Reading a minibinder interface, substitution by substitution

The target is an ABM domain-containing protein from Actinomycetota, possibly a single domain of it: MFVCNTLWMSTLLAQVKIKTGFEDHWESIAKRVFAATHEHESGCIRYEYWRGSDERTYYVLLSFNSFEDFMMHQVADYHHNTDFRDCFEDFKLEWVDPISGASPLKESSTSGVRDDQKGEVWNQYVENHSNETPDWWSVQREK

The starting design is a 70-residue minibinder: MEGLSREEMMLAYDEELRRAVRERFGKEFDDVPAEELNRFLVREGFDFFFVIAYIAYRTGSFHFRASDLE

In silico complex, binder last:
Amino acid sequence: MFVCNTLWMSTLLAQVKIKTGFEDHWESIAKRVFAATHEHESGCIRYEYWRGSDERTYYVLLSFNSFEDFMMHQVADYHHNTDFRDCFEDFKLEWVDPISGASPLKESSTSGVRDDQKGEVWNQYVENHSNETPDWWSVQREK
Amino acid sequence: MEGLSREEMMLAYDEELRRAVRERFGKEFDDVPAEELNRFLVREGFDFFFVIAYIAYRTGSFHFRASDLE
């Protein structure tokens, strides 16, 4: 049985290749969404856009207090926008976990609802999602 | 949506996505192979960032290529 009294992280890494000619548009969106995310999302722990060294390649590091906070970010008005998709030549989003002793962030978890996220809407949300750790996390963490 | 809070909109998107998957595949979201989900949901125009969160959650990652829309 896995009981964690503080299950509250979702950490992801995106690698993005932008279509030729869309770089300035993408960077403009990045600045706007970065500012809005930090202004409006108390559950945001880390949210950063980076240029890579390869042509038209960018990275985004995302970390939130919970899966629900990550999902709220995904549907926020300033993020819920198909313009991002039109910019992408290639996009990979990967759920990443800290290496013990080599990252200050805590392991991600899907268990439980935080005290400050209780309520009828959040209870329904949890009922629609498994609170169990996905298989890939369990396999990785047992190694 | 109809004056819903952000949380209520999230729940409504989740329910709509799961309903569409059941209708198309006759299976629950978790039982459909990720590549089939990806192709279906992207082509059907569901909210891209909402969809990628679910696939990434289930399988550890999500990968979109512009050629997937062809």

The binder's first helix lies against target Met71, Met72, Val75 and Tyr125. Its third helix reaches target Phe67, Phe88 and Phe91, and a short binder strand pairs with the target's backbone from Glu89 to Trp95. All structures and binding changes here are a model's predictions, not measurements.

Each round makes substitutions in the binder's running best, and they carry forward only if the variant replaces it.

Q: Binder Met10 rests against target Met71, Trp122 and Tyr125. What does Met10→Val do?

A: It is predicted to strengthen binding and becomes the running best. Valine trades target Trp122 for Met72 and Val75, while binder Leu11 and Asp14 reach target Tyr125, so the helix may sit more snugly.

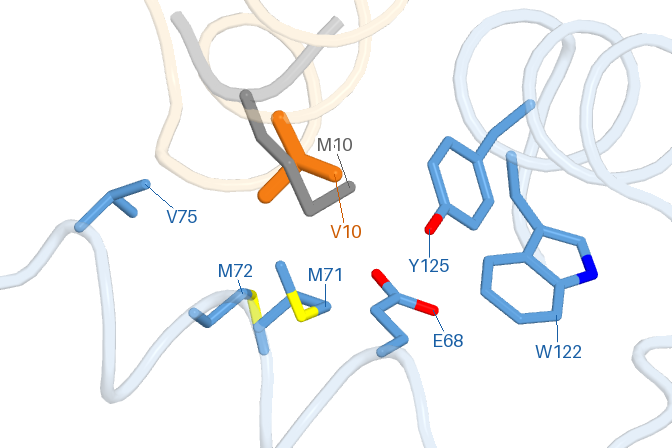
Met10→Val, with the old side chain gray, the new one orange, and target residues including Met71 and Tyr125 blue. Only one of the repeated predictions is pictured each time, with dashes for its possible hydrogen bonds; the text follows the consensus of the predictions, so the two can differ.

Q: Binder Ala53 touches target Phe70, Met71 and Gln74, and Arg58 touches target His129. How does Ala53→Leu + Arg58→Ala fare?

A: The pair is expected to hurt. Leu53 meets target Phe67 and Met71, Ala58 has no stable partner, and binder Tyr54 loses its hydrogen bond to target His129. Crowding at 53 or loosening around His129 could be responsible.

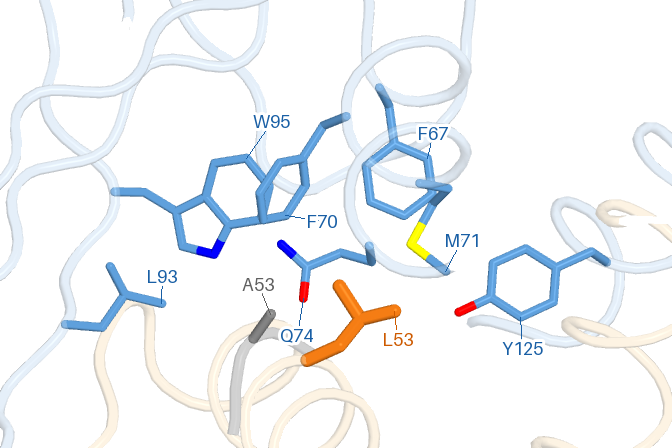
Ala53→Leu among target Phe67, Phe70 and Met71.

Q: Binder Arg6 lies on target Met72 and Val75. What about Arg6→Ile?

A: It is inferior by the score. Isoleucine keeps only Met72, and binder Glu7 and Val10 lose contacts with the target's methionines. A branched, greasy side chain may seat this end of the helix poorly.

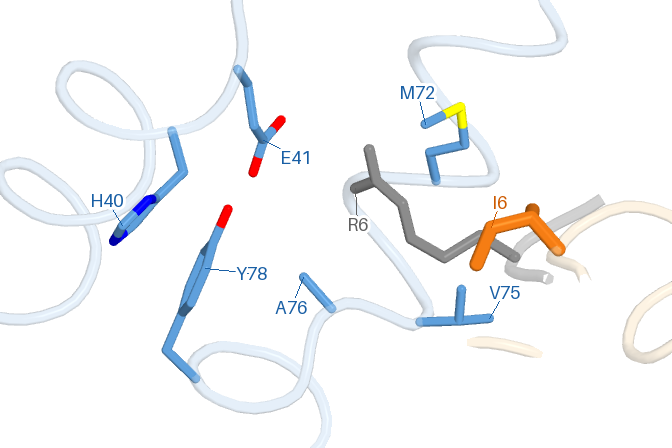
Arg6→Ile near target Met72 and Val75.

Q: Binder Val10 contacts target Met71, Met72, Val75 and Tyr125, while Arg18 grazes target Asn128 and His129. What follows from Val10→Met + Arg18→Leu?

A: Binding is predicted to weaken. Met10 holds only the target methionines, and Leu18 makes no lasting contact. The earlier comparison at position 10 suggests methionine bears some of the cost.

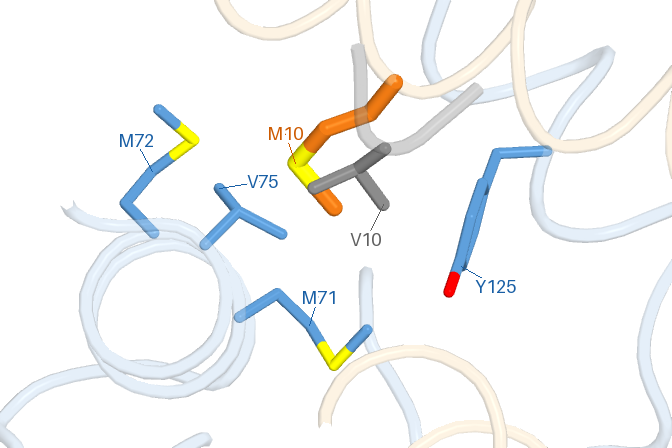
Val10→Met beside target Met71, Met72, Val75 and Tyr125.

Q: Binder Leu11 meets target Val121, Gln124 and Tyr125, and Tyr57 spans target Phe67, Trp95, Thr110, His129 and Asn131. What of Leu11→Glu + Tyr57→Lys?

A: This round is predicted to diminish binding. Glu11 retains just Val121, and Lys57 just Phe67 and Thr110, without tyrosine's hydrogen bonds. Charges probably cover these largely nonpolar surfaces poorly.

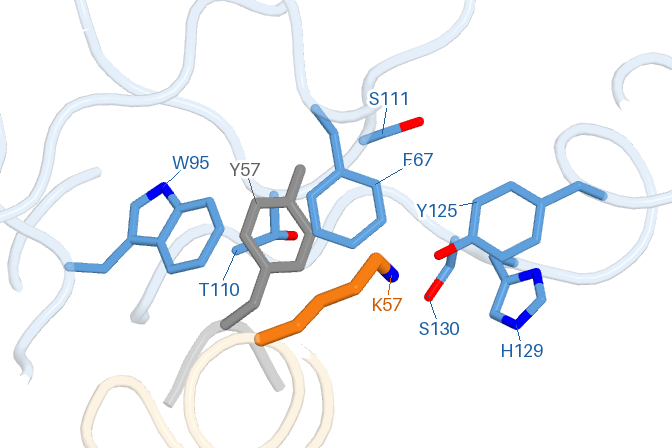
Tyr57→Lys with target Phe67, Trp95 and Thr110.

Q: Binder Phe48 touches target Arg85 and Phe88, Ala53 sits by target Phe70 and Met71, and Phe64 contacts target Phe88 and Phe91. What happens with Phe48→Asp + Ala53→Glu + Phe64→Arg?

A: The variant is far inferior by the score, and the model cannot place it reliably. Burying charges in an aromatic patch is a likely cause, though no substitution can be singled out.

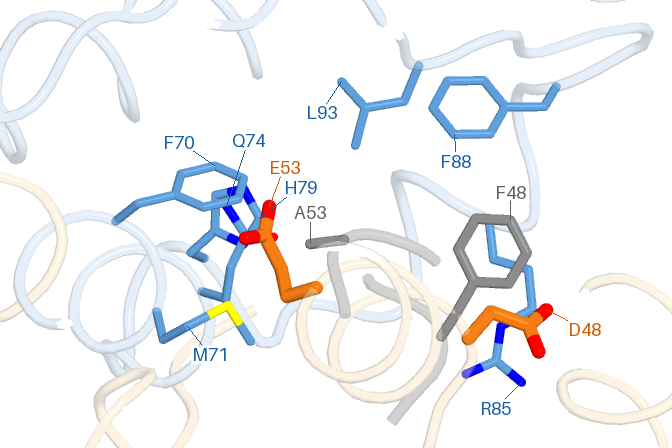
Ala53→Glu and Phe48→Asp, laid onto the earlier design's pose, near target Phe70, Met71 and Phe88.

Q: Binder Arg6 leans on target Met72 and Val75, and Leu11 on target Val121, Gln124 and Tyr125. How does Arg6→Pro + Leu11→Glu compare?

A: It is expected to hurt badly, and no dependable binding arrangement emerges. Proline may disturb the helix while glutamate removes nonpolar packing.

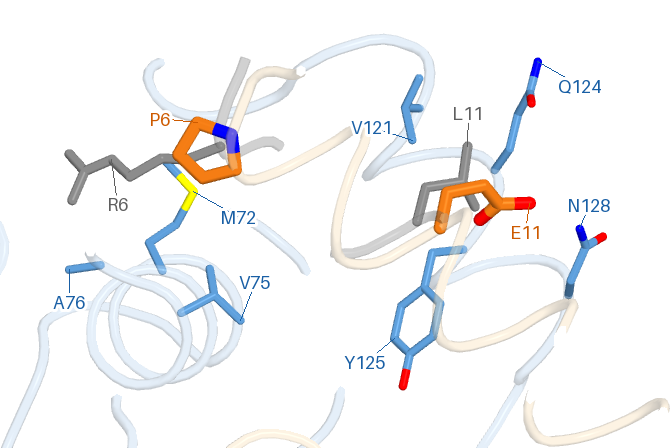
Arg6→Pro and Leu11→Glu near target Met72, Val75 and Val121.

Q: With binder Arg6 still on target Met72 and Val75, what does Arg6→Asn do?

A: It is predicted to boost binding and joins the running best. Asparagine only brushes target Met72, Val75 and Ala76, so contacts do not explain the gain. A small polar residue may suit the start of the helix.

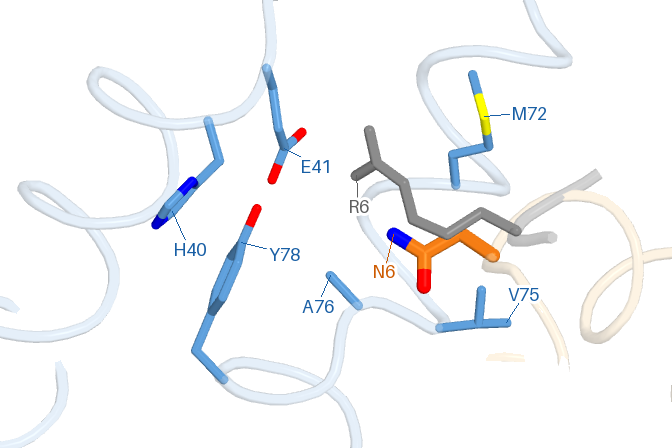
Arg6→Asn beside target Met72, Val75 and Ala76.

Q: Binder Phe49 presses against target Gln74, His79 and Phe84. What comes of Phe49→Gly?

A: Predicted binding weakens. Only the backbone hydrogen bond to Gln74 survives, so losing the ring's packing is the likely cost.

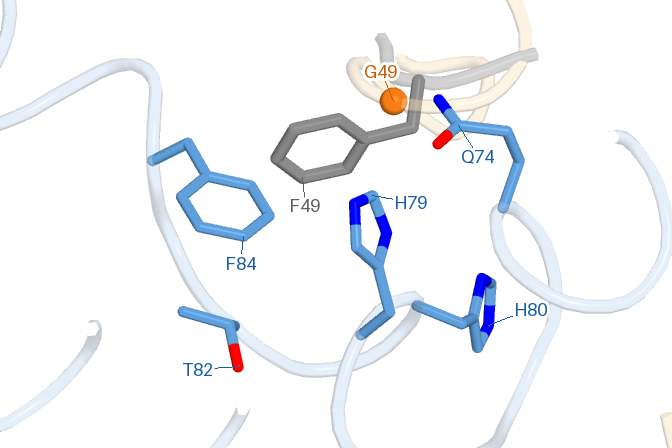
Phe49→Gly with target Gln74, His79 and Phe84.

Q: Binder Val10 sits among target Met71, Met72, Val75, Trp122 and Tyr125, Phe29 has no regular partner, and Phe49 touches target Gln74, His79 and Phe84. What about Val10→Phe + Phe29→Pro + Phe49→Gly?

A: The combination is superior by the score, and all three carry forward. Phe10 covers target Met71, Met72, Val75 and Tyr125, Pro29 reaches target His129, and Gly49 keeps its backbone bond. Since glycine alone scores worse, one or both companions probably outweigh it.

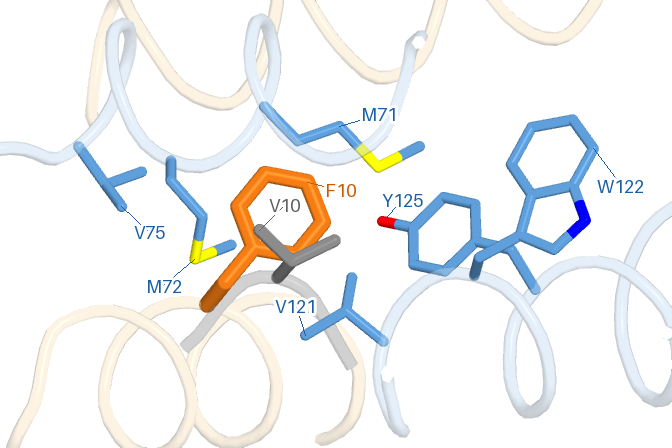
Val10→Phe among target Met71, Met72, Val75 and Tyr125.

Q: Binder Tyr54 contacts target Tyr125 and His129. How does Tyr54→Phe fare?

A: It is expected to hurt. Phe54 has no persistent contact, and binder Asp14 leaves target Tyr125, suggesting looser packing in this corner.

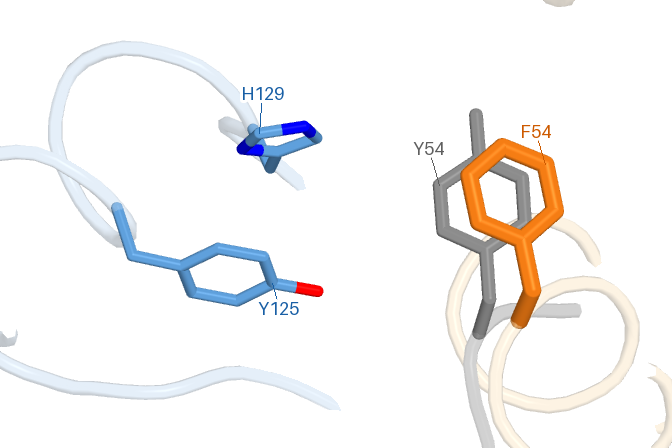
Tyr54→Phe near target Tyr125 and His129.

Q: Binder Met9 has no settled contact, and Ala56 skims target Phe67, Leu93 and Trp95. What does Met9→Lys + Ala56→Val bring?

A: The pair is predicted to strengthen binding and enters the running best. Lys9 forms a salt bridge with target Asp77 and hydrogen-bonds to the backbone of target Val75, while Val56 nestles against target Phe67 and Trp95. Charge pairing, fuller packing or both may contribute.

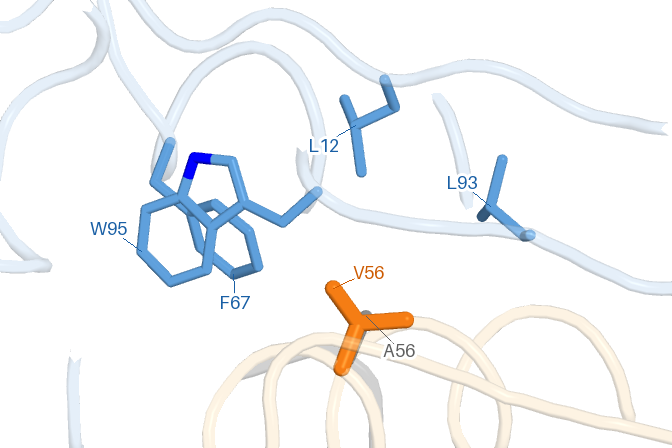
Ala56→Val with target Phe67, Leu93 and Trp95.

Q: Binder Arg58 just reaches target Ser130 and Glu132, and Ala66 pairs its backbone with target Glu89. What about Arg58→Gln + Ala66→Arg?

A: Binding is predicted to diminish. Gln58 stays marginal. Arg66 adds hydrogen bonds to the target's backbone but approaches target Lys19, where like charges may repel.

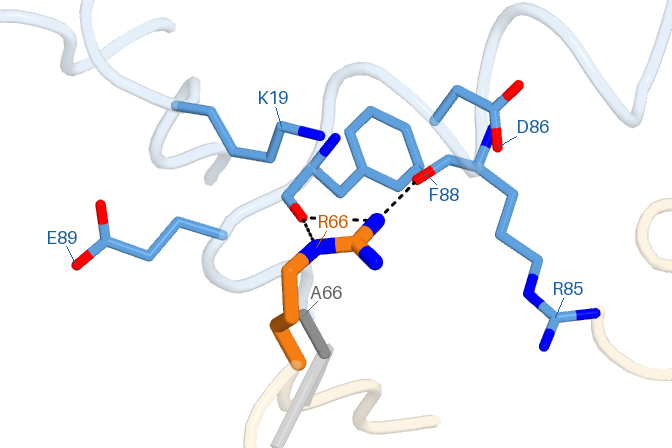
Ala66→Arg near target Lys19, Arg85 and Glu89.

Q: Binder Tyr54 now touches only target His129. What does Tyr54→Leu do?

A: Predicted binding is about unchanged, so tyrosine stays. Leucine contacts target Tyr125 and His129. Together with the phenylalanine round, this suggests that staying in contact matters more than having a hydroxyl.

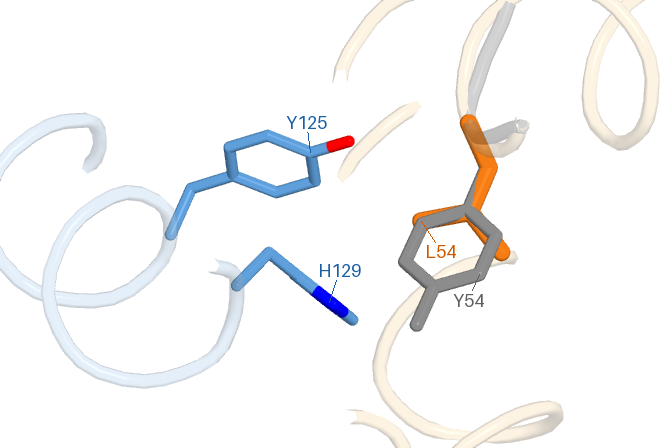
Tyr54→Leu beside target Tyr125 and His129.

Q: Binder Val42 grazes target Arg85, while Tyr57 lies among target Phe67, Met71, Tyr125 and His129 through Asn131. How does Val42→Trp + Tyr57→Asn compare?

A: It is predicted to weaken binding greatly. Trp42 engages Arg85, but Asn57 packs only against Phe67, despite hydrogen bonds to Tyr125 and Asn131. The missing ring is a plausible cause, though this round does not isolate it.

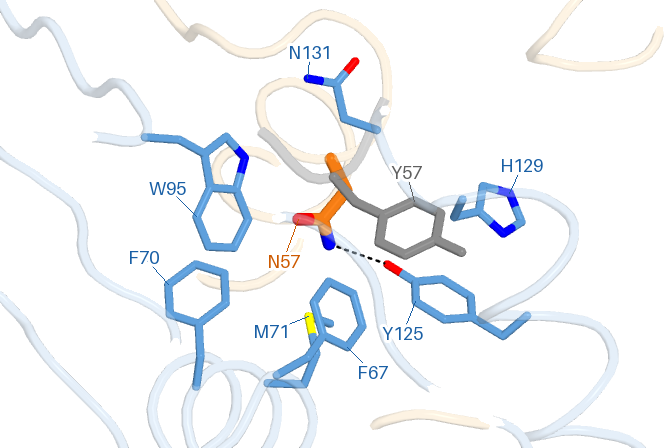
Tyr57→Asn among target Phe67, Tyr125 and Asn131.

Q: Binder Tyr13 rests on target Val75. What follows from Tyr13→Phe?

A: The result is inferior by the score. Phe13 loses that contact, and binder Lys9 loses its hydrogen bond to target Val75. The hydroxyl may help position this stretch of helix.

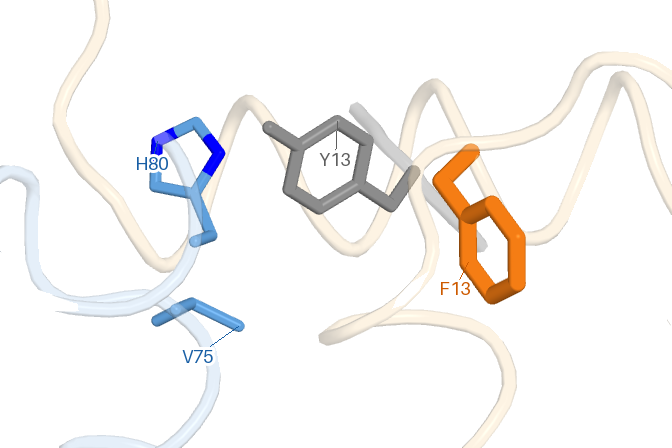
Tyr13→Phe near target Val75 and His80.

Q: Binder Gly60 shares a backbone hydrogen bond with target Trp95. What does Gly60→Lys change?

A: The score holds about level, and glycine remains. Lysine keeps the bond and adds contacts with target Asn131, Glu132 and Pro134, but binder Asp14 lets go of target His129. Gains and losses may cancel.

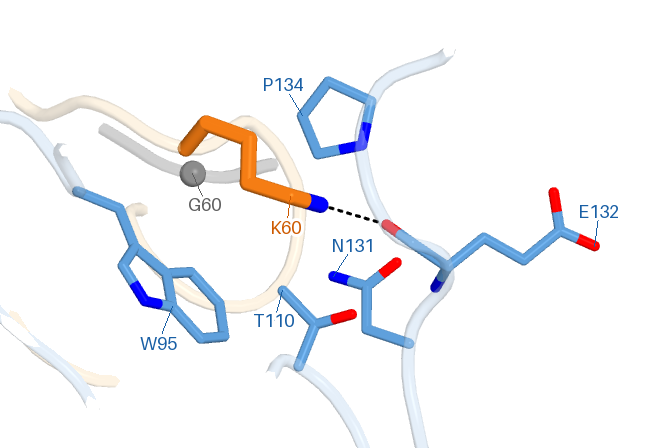
Gly60→Lys with target Trp95, Asn131 and Pro134.

Q: Binder Asp30 touches target His129 and hydrogen-bonds to target Ser130. What about Asp30→Thr?

A: It is expected to make little difference and is not kept. Threonine preserves the hydrogen bonds to Ser130, which suggests the charge is dispensable.

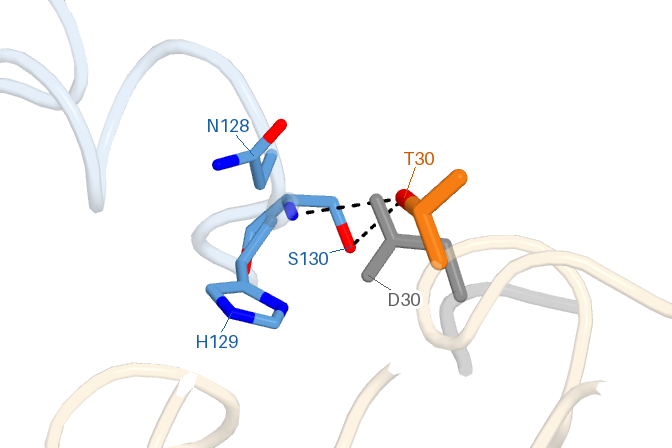
Asp30→Thr beside target His129 and Ser130.

The overall best carries Arg6→Asn + Met9→Lys + Met10→Phe + Phe29→Pro + Phe49→Gly + Ala56→Val. It is far superior to the start by the score, and its interface is confidently predicted.

Its sequence is: MEGLSNEEKFLAYDEELRRAVRERFGKEPDDVPAEELNRFLVREGFDFGFVIAYIVYRTGSFHFRASDLE

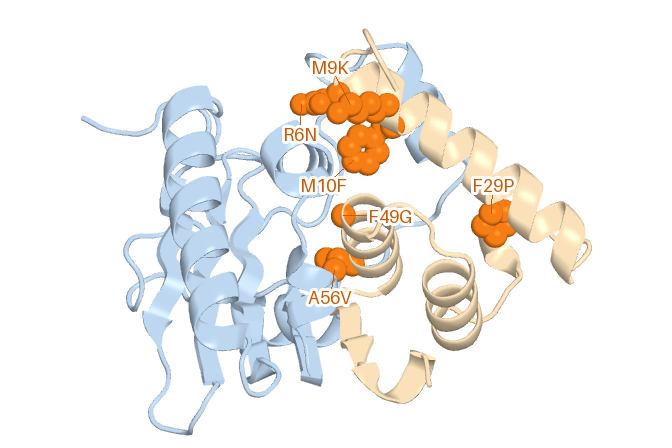
The final complex, with the target pale blue, the binder pale orange, and side chains that differ from the start as orange spheres.

The predictions favor nonpolar cover for this target's methionines and aromatic rings. Binder position 10 does better with valine than methionine, and phenylalanine serves in a favorable combination. The best design sets Val56 and Tyr57 against target Phe67, and Phe48 and Phe64 against target Phe88, while keeping Ala53 small and the strand's backbone paired.

Around that core, the predictions favor binder asparagine at 6, tyrosine at 13, and tyrosine or leucine at 54. Aspartate and threonine both supply hydrogen bonds at 30. Binder Lys9 complements target Asp77, though its benefit is not separated from that of Val56.

They disfavor isoleucine at binder position 6, phenylalanine at 13 or 54, and glycine at 49 on its own. Combined substitutions also warn against proline at 6, charges at 11, 48, 53, 57 or 64, losing the ring at 57, and a positive charge beside target Lys19.